# Heavy- and light-chain changes in an antibody Fv against bacterial HPPK

Target, 2-amino-4-hydroxy-6-hydroxymethyldihydropteridine pyrophosphokinase (HPPK) from Verrucomicrobiae: MTTYLALGSNLGDRLENLREARRRLQRLAQSEIASAALYETDPVDCPAGSPPFLNTVVAFETGLAPLALLRETQQIESDLGRAAREARAVNAPRPVDLDLLVCGDQVQDSAELTLPHPRLHERRFVLAPLRDLAPALVPPTHANPVSILLEICPSPETPPVRIAEQW

Starting antibody Fv, heavy chain then light chain: VH: QVQLQESGPGLVKPSETLSLTCSVSGGSIIGYEWTWIRQPPGKGLEWVGYILSSGKANYNPSLKSRITISVAPSKNHFSLELTSMTAADTAVYYCARLPTPYEDDRGYWGQGTLVTVSS VL: DIVMTQSPVSLPVTPGEPASISCNSSQSLLYRDGNNYLDWYLQKPGQSPKLMIYLASKRAFGVPDRFSGSGSGTDFTLKISRVEAEDVGVYYCMQGVRRNPTFGPGTRVDIK

The predicted pose of the binder on its target:
Amino acid sequence: MTTYLALGSNLGDRLENLREARRRLQRLAQSEIASAALYETDPVDCPAGSPPFLNTVVAFETGLAPLALLRETQQIESDLGRAAREARAVNAPRPVDLDLLVCGDQVQDSAELTLPHPRLHERRFVLAPLRDLAPALVPPTHANPVSILLEICPSPETPPVRIAEQW
Amino acid sequence: QVQLQESGPGLVKPSETLSLTCSVSGGSIIGYEWTWIRQPPGKGLEWVGYILSSGKANYNPSLKSRITISVAPSKNHFSLELTSMTAADTAVYYCARLPTPYEDDRGYWGQGTLVTVSS
Amino acid sequence: DIVMTQSPVSLPVTPGEPASISCNSSQSLLYRDGNNYLDWYLQKPGQSPKLMIYLASKRAFGVPDRFSGSGSGTDFTLKISRVEAEDVGVYYCMQGVRRNPTFGPGTRVDIK
């Protein structure tokens, strides 16, 4: 089934964190991973030297059930968190977040997993890269395609800026 | 290891525009804040401005009307232009990546390049 | 802009003796995450500045443990427990609580 994941990084070498997460995700995929452009948002009221948030979306085919996929993505997050802490003097939040957005036509509503992602329609930093890959996709339980979801997104957040087509 | 290197002219005539480039190697420019700092001879450090890989920039208010900072992610460079140069702008110009919060790094500074304003 | 001041302006030292440098800011450097965004840099003659202390008290990688930072809010101190010849140069404090950082005027440390 075609699966869409949001990738985000706001600590460490953000670009390399995203690339490494994608390399590890490839082991779960039955297809080459399609990647959206890389997007950047500038955080408000932050200390000097604060890096911007980086966000993107990837898509691939997988035979894993959604809950099994969730466990694998959580393992990737945990493994990258351990490696990052070994490279830094301070305990830090996870260097990368992997969020399941859509897994084929699956609808899940449990304590462990909600599909489509419950905040998908509220997040420009998810919808913008998702539009790159699947502008006509209508997520299960939604009435609108991703392109329209982005247009009507109510988010007050600073709009993301497309900074790289390839990464 | 990330390295930064300034390049540009060492001598600028009064009223002309300074143009400097910072080349970044050993890492990507994407996803970081990039900074220009200057130091007049025998004096302290002065922040000039920063840029993000998106092109968003912010400048020292005292210089804001004369500064443009730009970024070329495909070349892994960022640049400084400072217009209407005067003797007061004679300084060593550094490019830098300041330390990121929550990380045990020293940041990275270029060697600095002396720019003299002289007729 | 947050104004940074330092004292003393010049600090002649005898090798093996302690040294202390003060930095004050016109506004609190405490950020909402509980950290004080005050950094200390050493600029050796002919070199670019090098980070010594960040977040008021944390030593940067490779900085000897004879260097320590302390303080909070608006008052900060850099201490060298036993000065060595390689420690000479100009020490700058820098506030980074705002995106527009500002530097102190510097303290020159020299061997007597």

HPPK is an enzyme of folate biosynthesis. Structures and binding effects here were all computed, not measured, and would need experiments to confirm them. Residues are numbered sequentially along each chain as shown, not by an antibody scheme.

The modelled site on the target was mostly loop. One stretch ran from D42 to P52 and was rich in proline and glycine, with C46 and A48 in its middle. Beside it lay a second loop, L11 to D13, leading into R14 and L15 on a helix. Strand residues L38, E40, L54, V161, I163 and A164 added a mixed patch, and A89 and V90 sat at the edge. The site therefore offered small hydrophobic surfaces, exposed backbone, two acids (E40 and D42) and a basic residue, R14.

In the starting design, the heavy chain covered most of this. I30 packed on L15 and L54, Y32 and E33 made hydrogen bonds to target backbone at G12 and G49, and S53 and S54 bonded to E40. The light chain held the 42–48 loop: Y31 and Y37 packed on P47, G96 and R98 paired backbone to backbone with A48, and R99 formed a salt bridge with D42.

Each mutant below carried one change and was compared with the parent sequence, meaning the best design up to that point.

## Heavy-chain Y102D

Swapping the CDR-H3 tyrosine Y102 for aspartate is predicted to be advantageous, so this mutant became the parent sequence. The tyrosine had only grazed the target's L11 and V90, despite its size. The aspartate packed on L11, and its neighbor E103 gained packing on G12, while light-chain R32 lost its hydrogen bond to the backbone of D45. An acid against a leucine is not an obvious gain. The target's R14 and R88 lie nearby, so favorable charge may have contributed, but no salt bridge from D102 was modelled here.

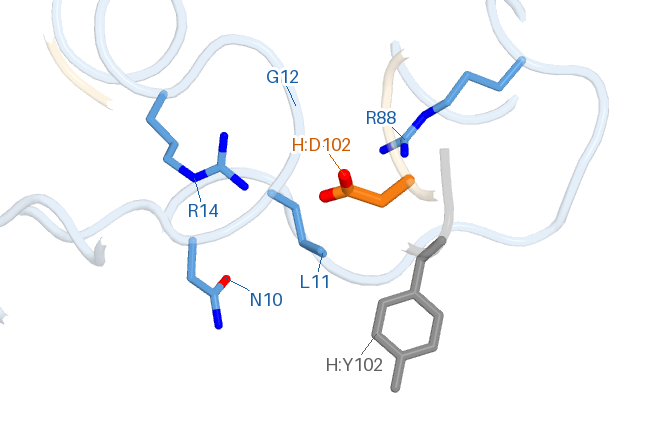
Close-up of heavy-chain Y102D, with the old side chain in gray, the new one in orange and target residues N10, L11, G12, R14 and R88 in blue. Only one of the repeated predictions is pictured each time, with dashes for its possible hydrogen bonds; the description keeps to bonds found in a majority of the models.

## Heavy-chain E33S

This CDR-H1 change is predicted to boost binding, and S33 was carried forward. In the parent sequence, the side chain of E33 made a hydrogen bond to the backbone of the target's G49 and also packed on that glycine. Serine kept the packing but lost the hydrogen bond, and E103 no longer packed on G12. On contacts alone the mutant looked poorer. A plausible inference is that a small, neutral side chain suited this tight spot better than a charged one, whose cost may have outweighed its bond.

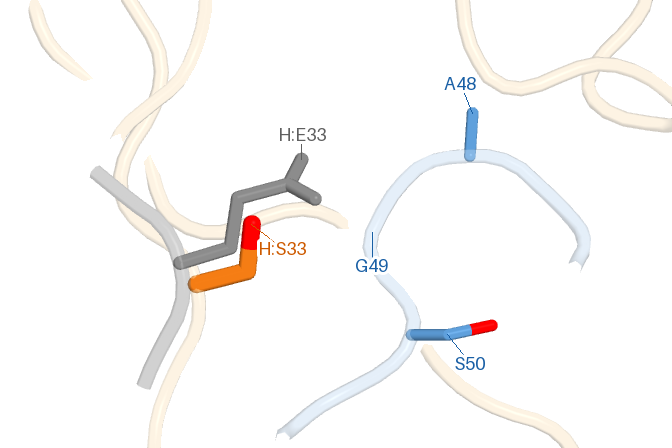
Close-up of heavy-chain E33S, with target residues A48, G49 and S50 drawn.

## Heavy-chain Y32W

With tryptophan in place of Y32 in CDR-H1, the mutant is predicted to bind more tightly than its parent, and it became the new parent sequence. By this stage, Y32 made only slight contact with the target's G12, D13, R14, P51 and P52. W32 packed firmly on G12, D13 and P51, bridging the two loops. There were costs elsewhere: E103 lost its salt bridge with R14 and its packing on L11, and light-chain Y31 stopped packing on C46, though D102 regained packing on L11. The larger aromatic surface probably accounts for much of the gain, since glycine and proline offer little except surface to pack against.

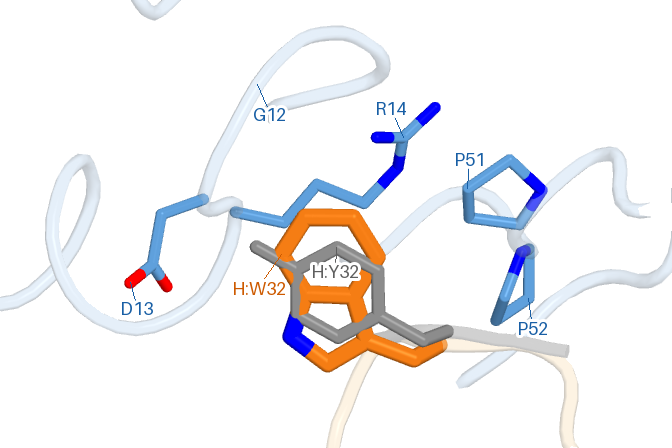
Close-up of heavy-chain Y32W, with target residues G12, D13, R14, P51 and P52 drawn.

## Heavy-chain S54H

Histidine at S54 in CDR-H2 ranks lower than the parent sequence, which was kept. S54 had bonded to the target's E40 through both backbone and side chain, and had packed on E40 and V161. H54 preserved all of that and added a hydrogen bond to D42 and packing on P52. The losses fell on its neighbors: S53 gave up its backbone hydrogen bond to E40, L52 its packing on D42, and I30 moved from L15 to L54. The bulkier ring may have disturbed an arrangement that a small serine allowed.

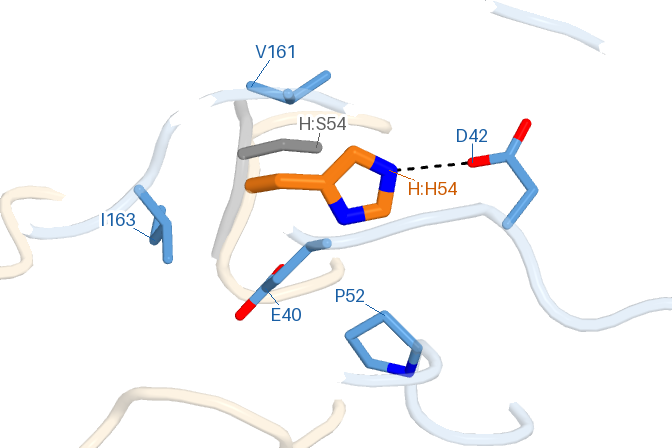
Close-up of heavy-chain S54H, with target residues E40, D42, P52, V161 and I163 drawn.

## Heavy-chain S33N

Asparagine at S33 is predicted to be tolerated, with no clear gain or loss, and the parent sequence stayed in place. The new side chain still packed on the target's G49 and added a hydrogen bond to the backbone of S50. E103 also regained its salt bridge with R14, and light-chain R32 its hydrogen bond to the backbone of D45, while D102 lost its packing on L11. Asparagine is polar, neutral and still fairly small, which may be why it fitted where serine did. The additional polar contacts brought no predicted benefit.

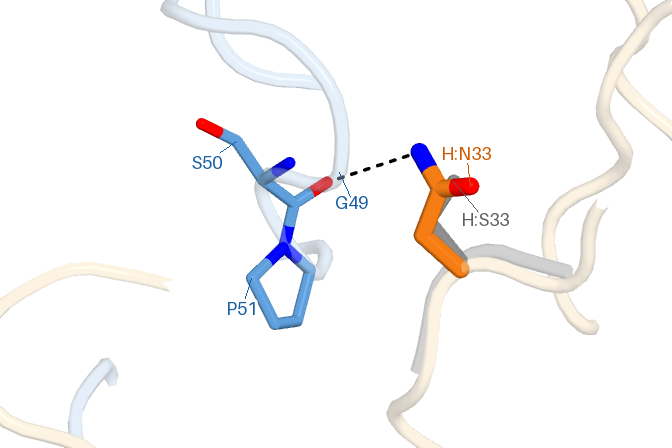
Close-up of heavy-chain S33N, with target residues G49, S50 and P51 drawn.

## Light-chain Y54F

Removing the hydroxyl from Y54 made essentially no difference to predicted binding, so the parent sequence was retained. Y54 is a framework residue just before CDR-L2, and neither the tyrosine nor the phenylalanine made a steady contact with the target. With nothing at the interface to gain or lose, a neutral result is what one would expect.

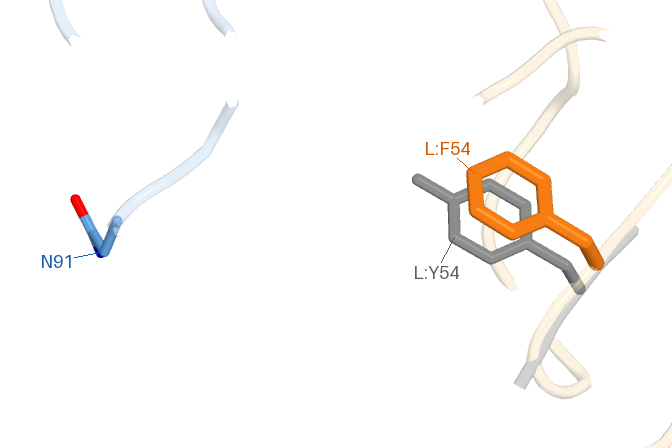
Close-up of light-chain Y54F, with target residue N91 drawn.

## Heavy-chain L52T

Threonine at L52 in CDR-H2 is predicted to diminish binding, and the leucine was kept. L52 had packed on the target's D42 and P52. T52 held on to P52 and gained a hydrogen bond to E40, but no longer packed on D42. The wider interface changed too: light-chain R99 lost both its salt bridge with D42 and its packing on C46, and S53 lost its backbone hydrogen bond to E40. New packing by I30 on L54 and Y50 on A48 did not make up for this. Threonine's smaller hydrophobic surface is a likely contributor, though the loss of R99's contacts may matter as much.

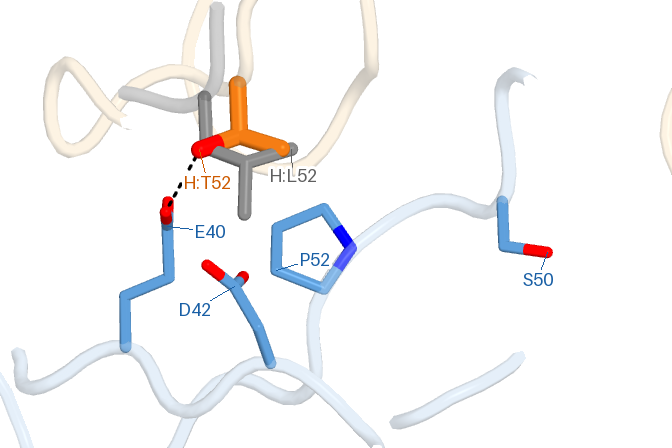
Close-up of heavy-chain L52T, with target residues E40, D42, S50 and P52 drawn.

## Heavy-chain Y50F

The phenylalanine mutant is predicted to bind about as well as the parent sequence, which remained the reference. Y50, in CDR-H2, had only brushed the target's D42, and F50 made no steady contact at all. The tyrosine hydroxyl therefore seems to contribute little to binding here.

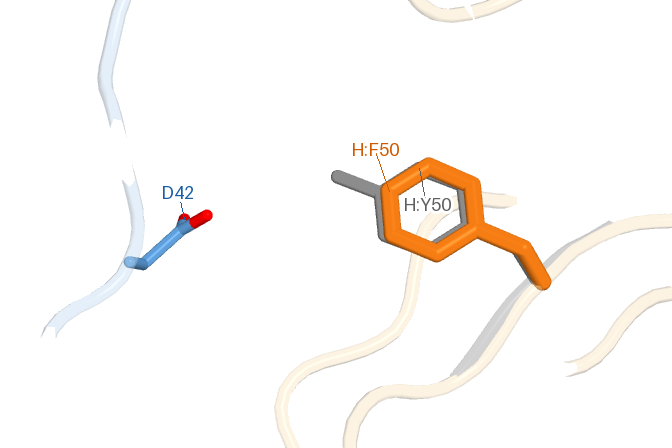
Close-up of heavy-chain Y50F, with target residue D42 drawn.

## Heavy-chain S33R

Arginine at S33 is predicted to be severely damaging, and the mutant was dropped. Its own contacts looked rich: a salt bridge with the target's D42 and hydrogen bonds to the backbone of A48 and S50, where S33 had merely packed on G49. Around it, however, W32 lost its packing on P51, S53 its hydrogen bond to E40, and S54 its packing on E40. A long, charged side chain was probably too much for this position, which had accepted serine and asparagine.

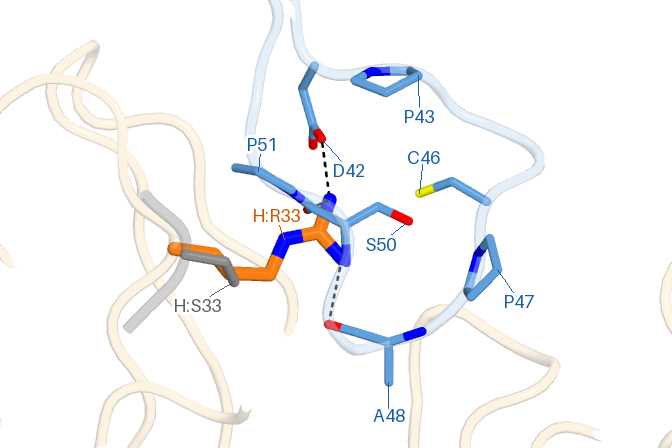
Close-up of heavy-chain S33R, with target residues D42, P43, C46, P47, A48, S50 and P51 drawn.

## Light-chain Y37H

Histidine at Y37 in CDR-L1 ranks level with the parent sequence, so nothing was carried forward. Both side chains packed on the target's P47, and R32 regained its hydrogen bond to the backbone of D45. Either ring appears able to cover the proline.

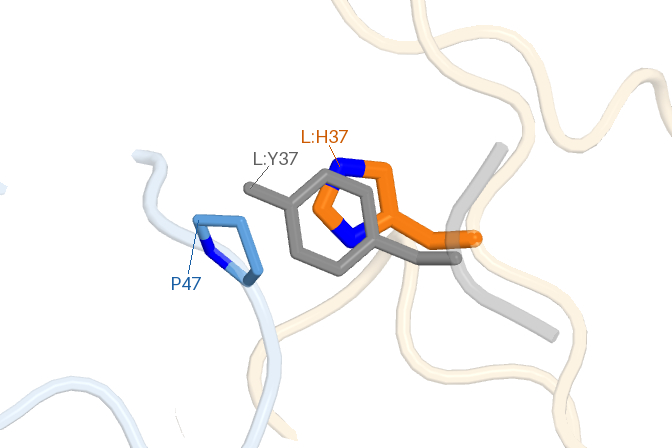
Close-up of light-chain Y37H, with target residue P47 drawn.

## Heavy-chain E103D

Shortening E103 in CDR-H3 by one carbon is predicted to be neutral, and the glutamate stayed. In the parent sequence it made only slight contact with the target's G12 and D13; D103 made no steady contact. So little was at stake that the shorter acid cost nothing noticeable.

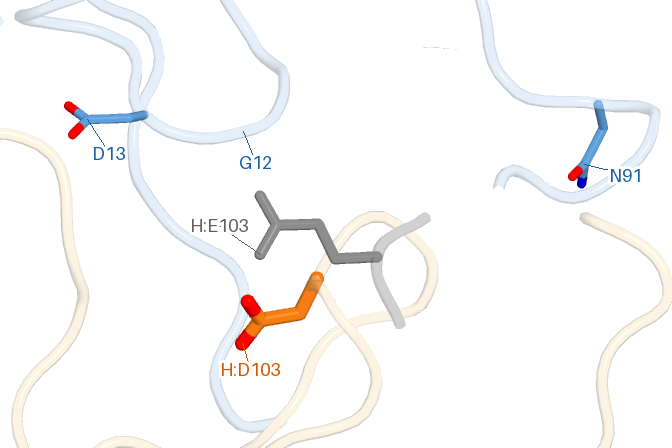
Close-up of heavy-chain E103D, with target residues G12, D13 and N91 drawn.

## Heavy-chain D104E

Lengthening D104 to glutamate is likewise predicted to leave binding about the same, and the parent sequence was kept. D104 had lightly touched the target's A89 and V90, whereas E104 lightly touched R88. The longer acid came near a basic residue, but no salt bridge was modelled. R32 again picked up its hydrogen bond to the backbone of D45, without visible benefit.

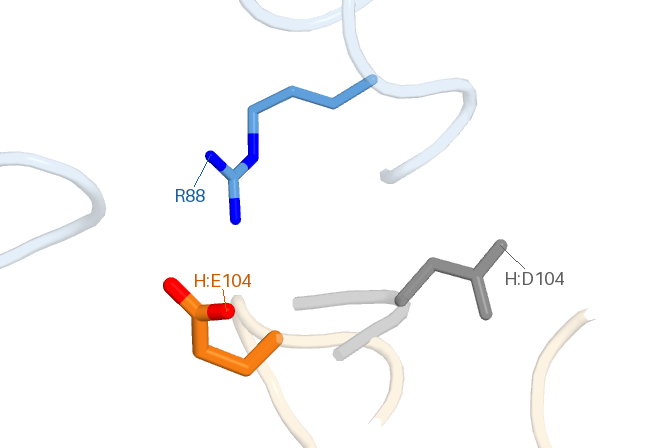
Close-up of heavy-chain D104E, with the old binder laid onto the new pose and target residue R88 drawn.

## Heavy-chain I30E

Glutamate at I30 in CDR-H1 is predicted to bind far worse, and the isoleucine was retained. I30 had packed on the target's L15; E30 made no steady contact. The damage spread, with W32 losing its packing on G12 and D13, and L52 shifting from P52 to P43. New contacts, S54 with D42 and P101 with P93, did not compensate. Putting a negative charge where a greasy side chain had met a leucine is the likeliest cause.

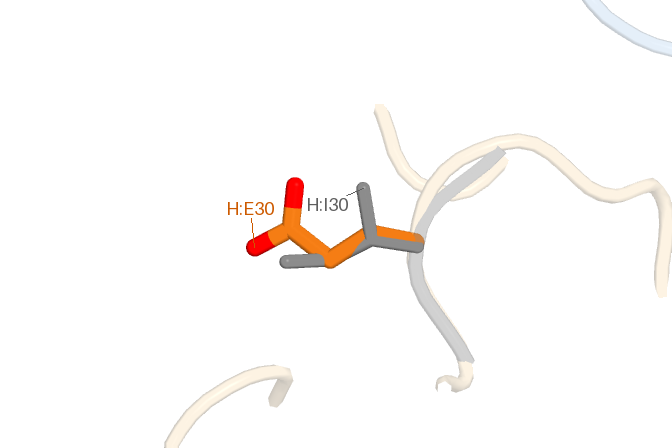
Close-up of heavy-chain I30E, with the old binder laid onto the new pose and no target residue near enough to be drawn.

## Light-chain Y54S

Serine at framework position Y54 is predicted to be tolerated, leaving the parent sequence as it was. Neither residue made a steady contact with the target. R32 gained its hydrogen bond to the backbone of D45, yet the ranking barely moved.

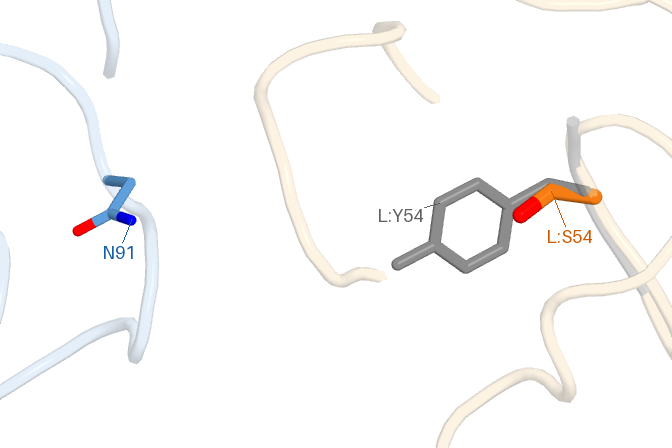
Close-up of light-chain Y54S, with target residue N91 drawn.

## Light-chain Y54G

Cutting Y54 back to glycine also gave no meaningful change in predicted binding, and the tyrosine remained. As before, there was no steady target contact on either side of the change. That says little about whether the fold would tolerate glycine here, which is a separate question.

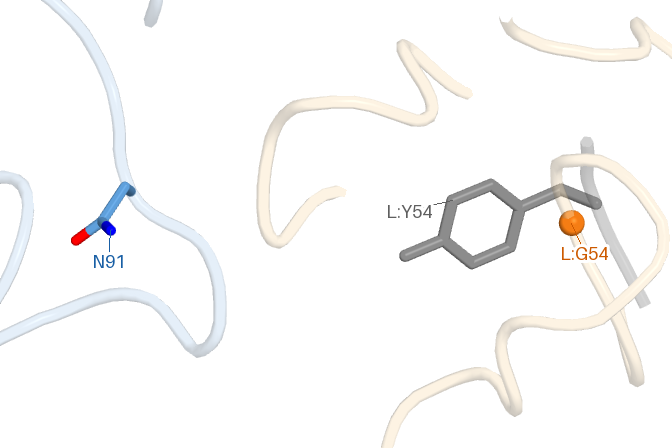
Close-up of light-chain Y54G, with target residue N91 drawn.

## Light-chain R32H

Histidine at R32 in CDR-L1 is predicted to bind about as well as the parent sequence, which was not replaced. R32 had lightly touched the target's V44 and D45, and H32 made no steady contact. Heavy-chain D102 gained a salt bridge with R14 in this mutant, but with no clear advantage.

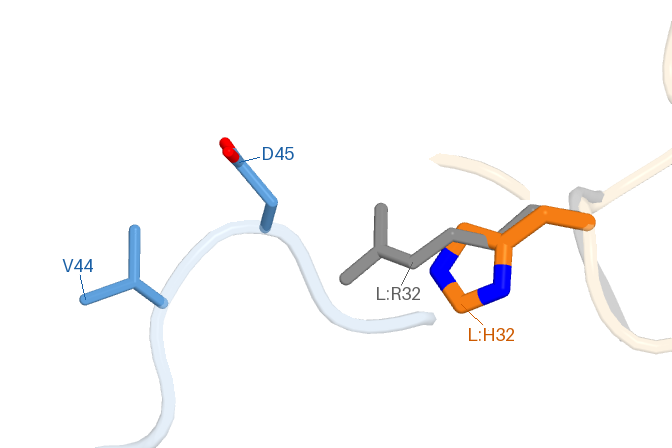
Close-up of light-chain R32H, with target residues V44 and D45 drawn.

## The best design and what this target wants

The best design carried heavy-chain Y102D+E33S+Y32W and is predicted to bind far better than the starting Fv.

Final antibody Fv, heavy chain then light chain: VH: QVQLQESGPGLVKPSETLSLTCSVSGGSIIGWSWTWIRQPPGKGLEWVGYILSSGKANYNPSLKSRITISVAPSKNHFSLELTSMTAADTAVYYCARLPTPDEDDRGYWGQGTLVTVSS VL: DIVMTQSPVSLPVTPGEPASISCNSSQSLLYRDGNNYLDWYLQKPGQSPKLMIYLASKRAFGVPDRFSGSGSGTDFTLKISRVEAEDVGVYYCMQGVRRNPTFGPGTRVDIK

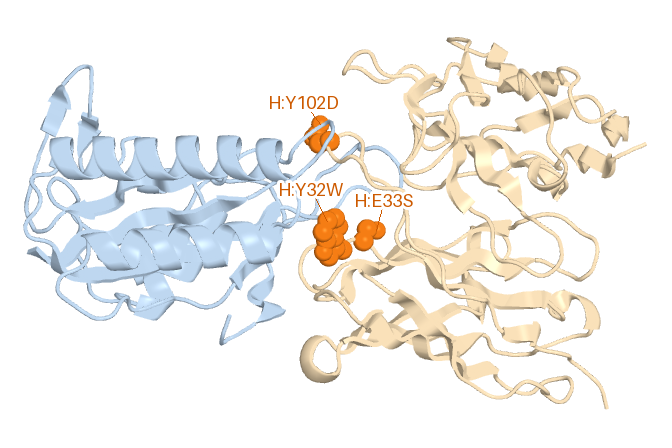
The whole final complex, with the target in pale blue, the binder in pale orange and the side chains that differ from the start as orange spheres.

The predictions favor a heavy chain that packs closely on the G12–D13 and P51–P52 loops. Position 32 did better with tryptophan than with tyrosine, and position 30 wants a hydrophobic residue facing L15, not an acid. Position 52 favored leucine over threonine, although changes elsewhere blur the reason.

Position 33, against G49, is best kept small and neutral. Serine and asparagine ranked alike, glutamate lower than serine, and arginine far lower despite its new bonds. At position 54, serine was preferred to histidine for meeting E40. At position 102, aspartate beat tyrosine, perhaps through nearby basic residues.

The light chain held the 42–48 loop through Y31 and Y37 on P47, G96 and R98 on the backbone of A48, and R99 on D42. Of these, only Y37 was tested, and histidine served equally well. R99 is worth protecting, since its contacts vanished in the weaker L52T mutant, but that is a correlation, not proof. Light-chain positions 32 and 54 and heavy-chain positions 50, 103 and 104 tolerated the changes tried, so they look like poor places to seek affinity with similar swaps.

The broader caution is against counting bonds. S54H, S33R and L52T all gained polar contacts and are still predicted to bind worse, each while neighboring contacts were lost. For this site, the predictions favor close packing that leaves the surrounding contacts intact.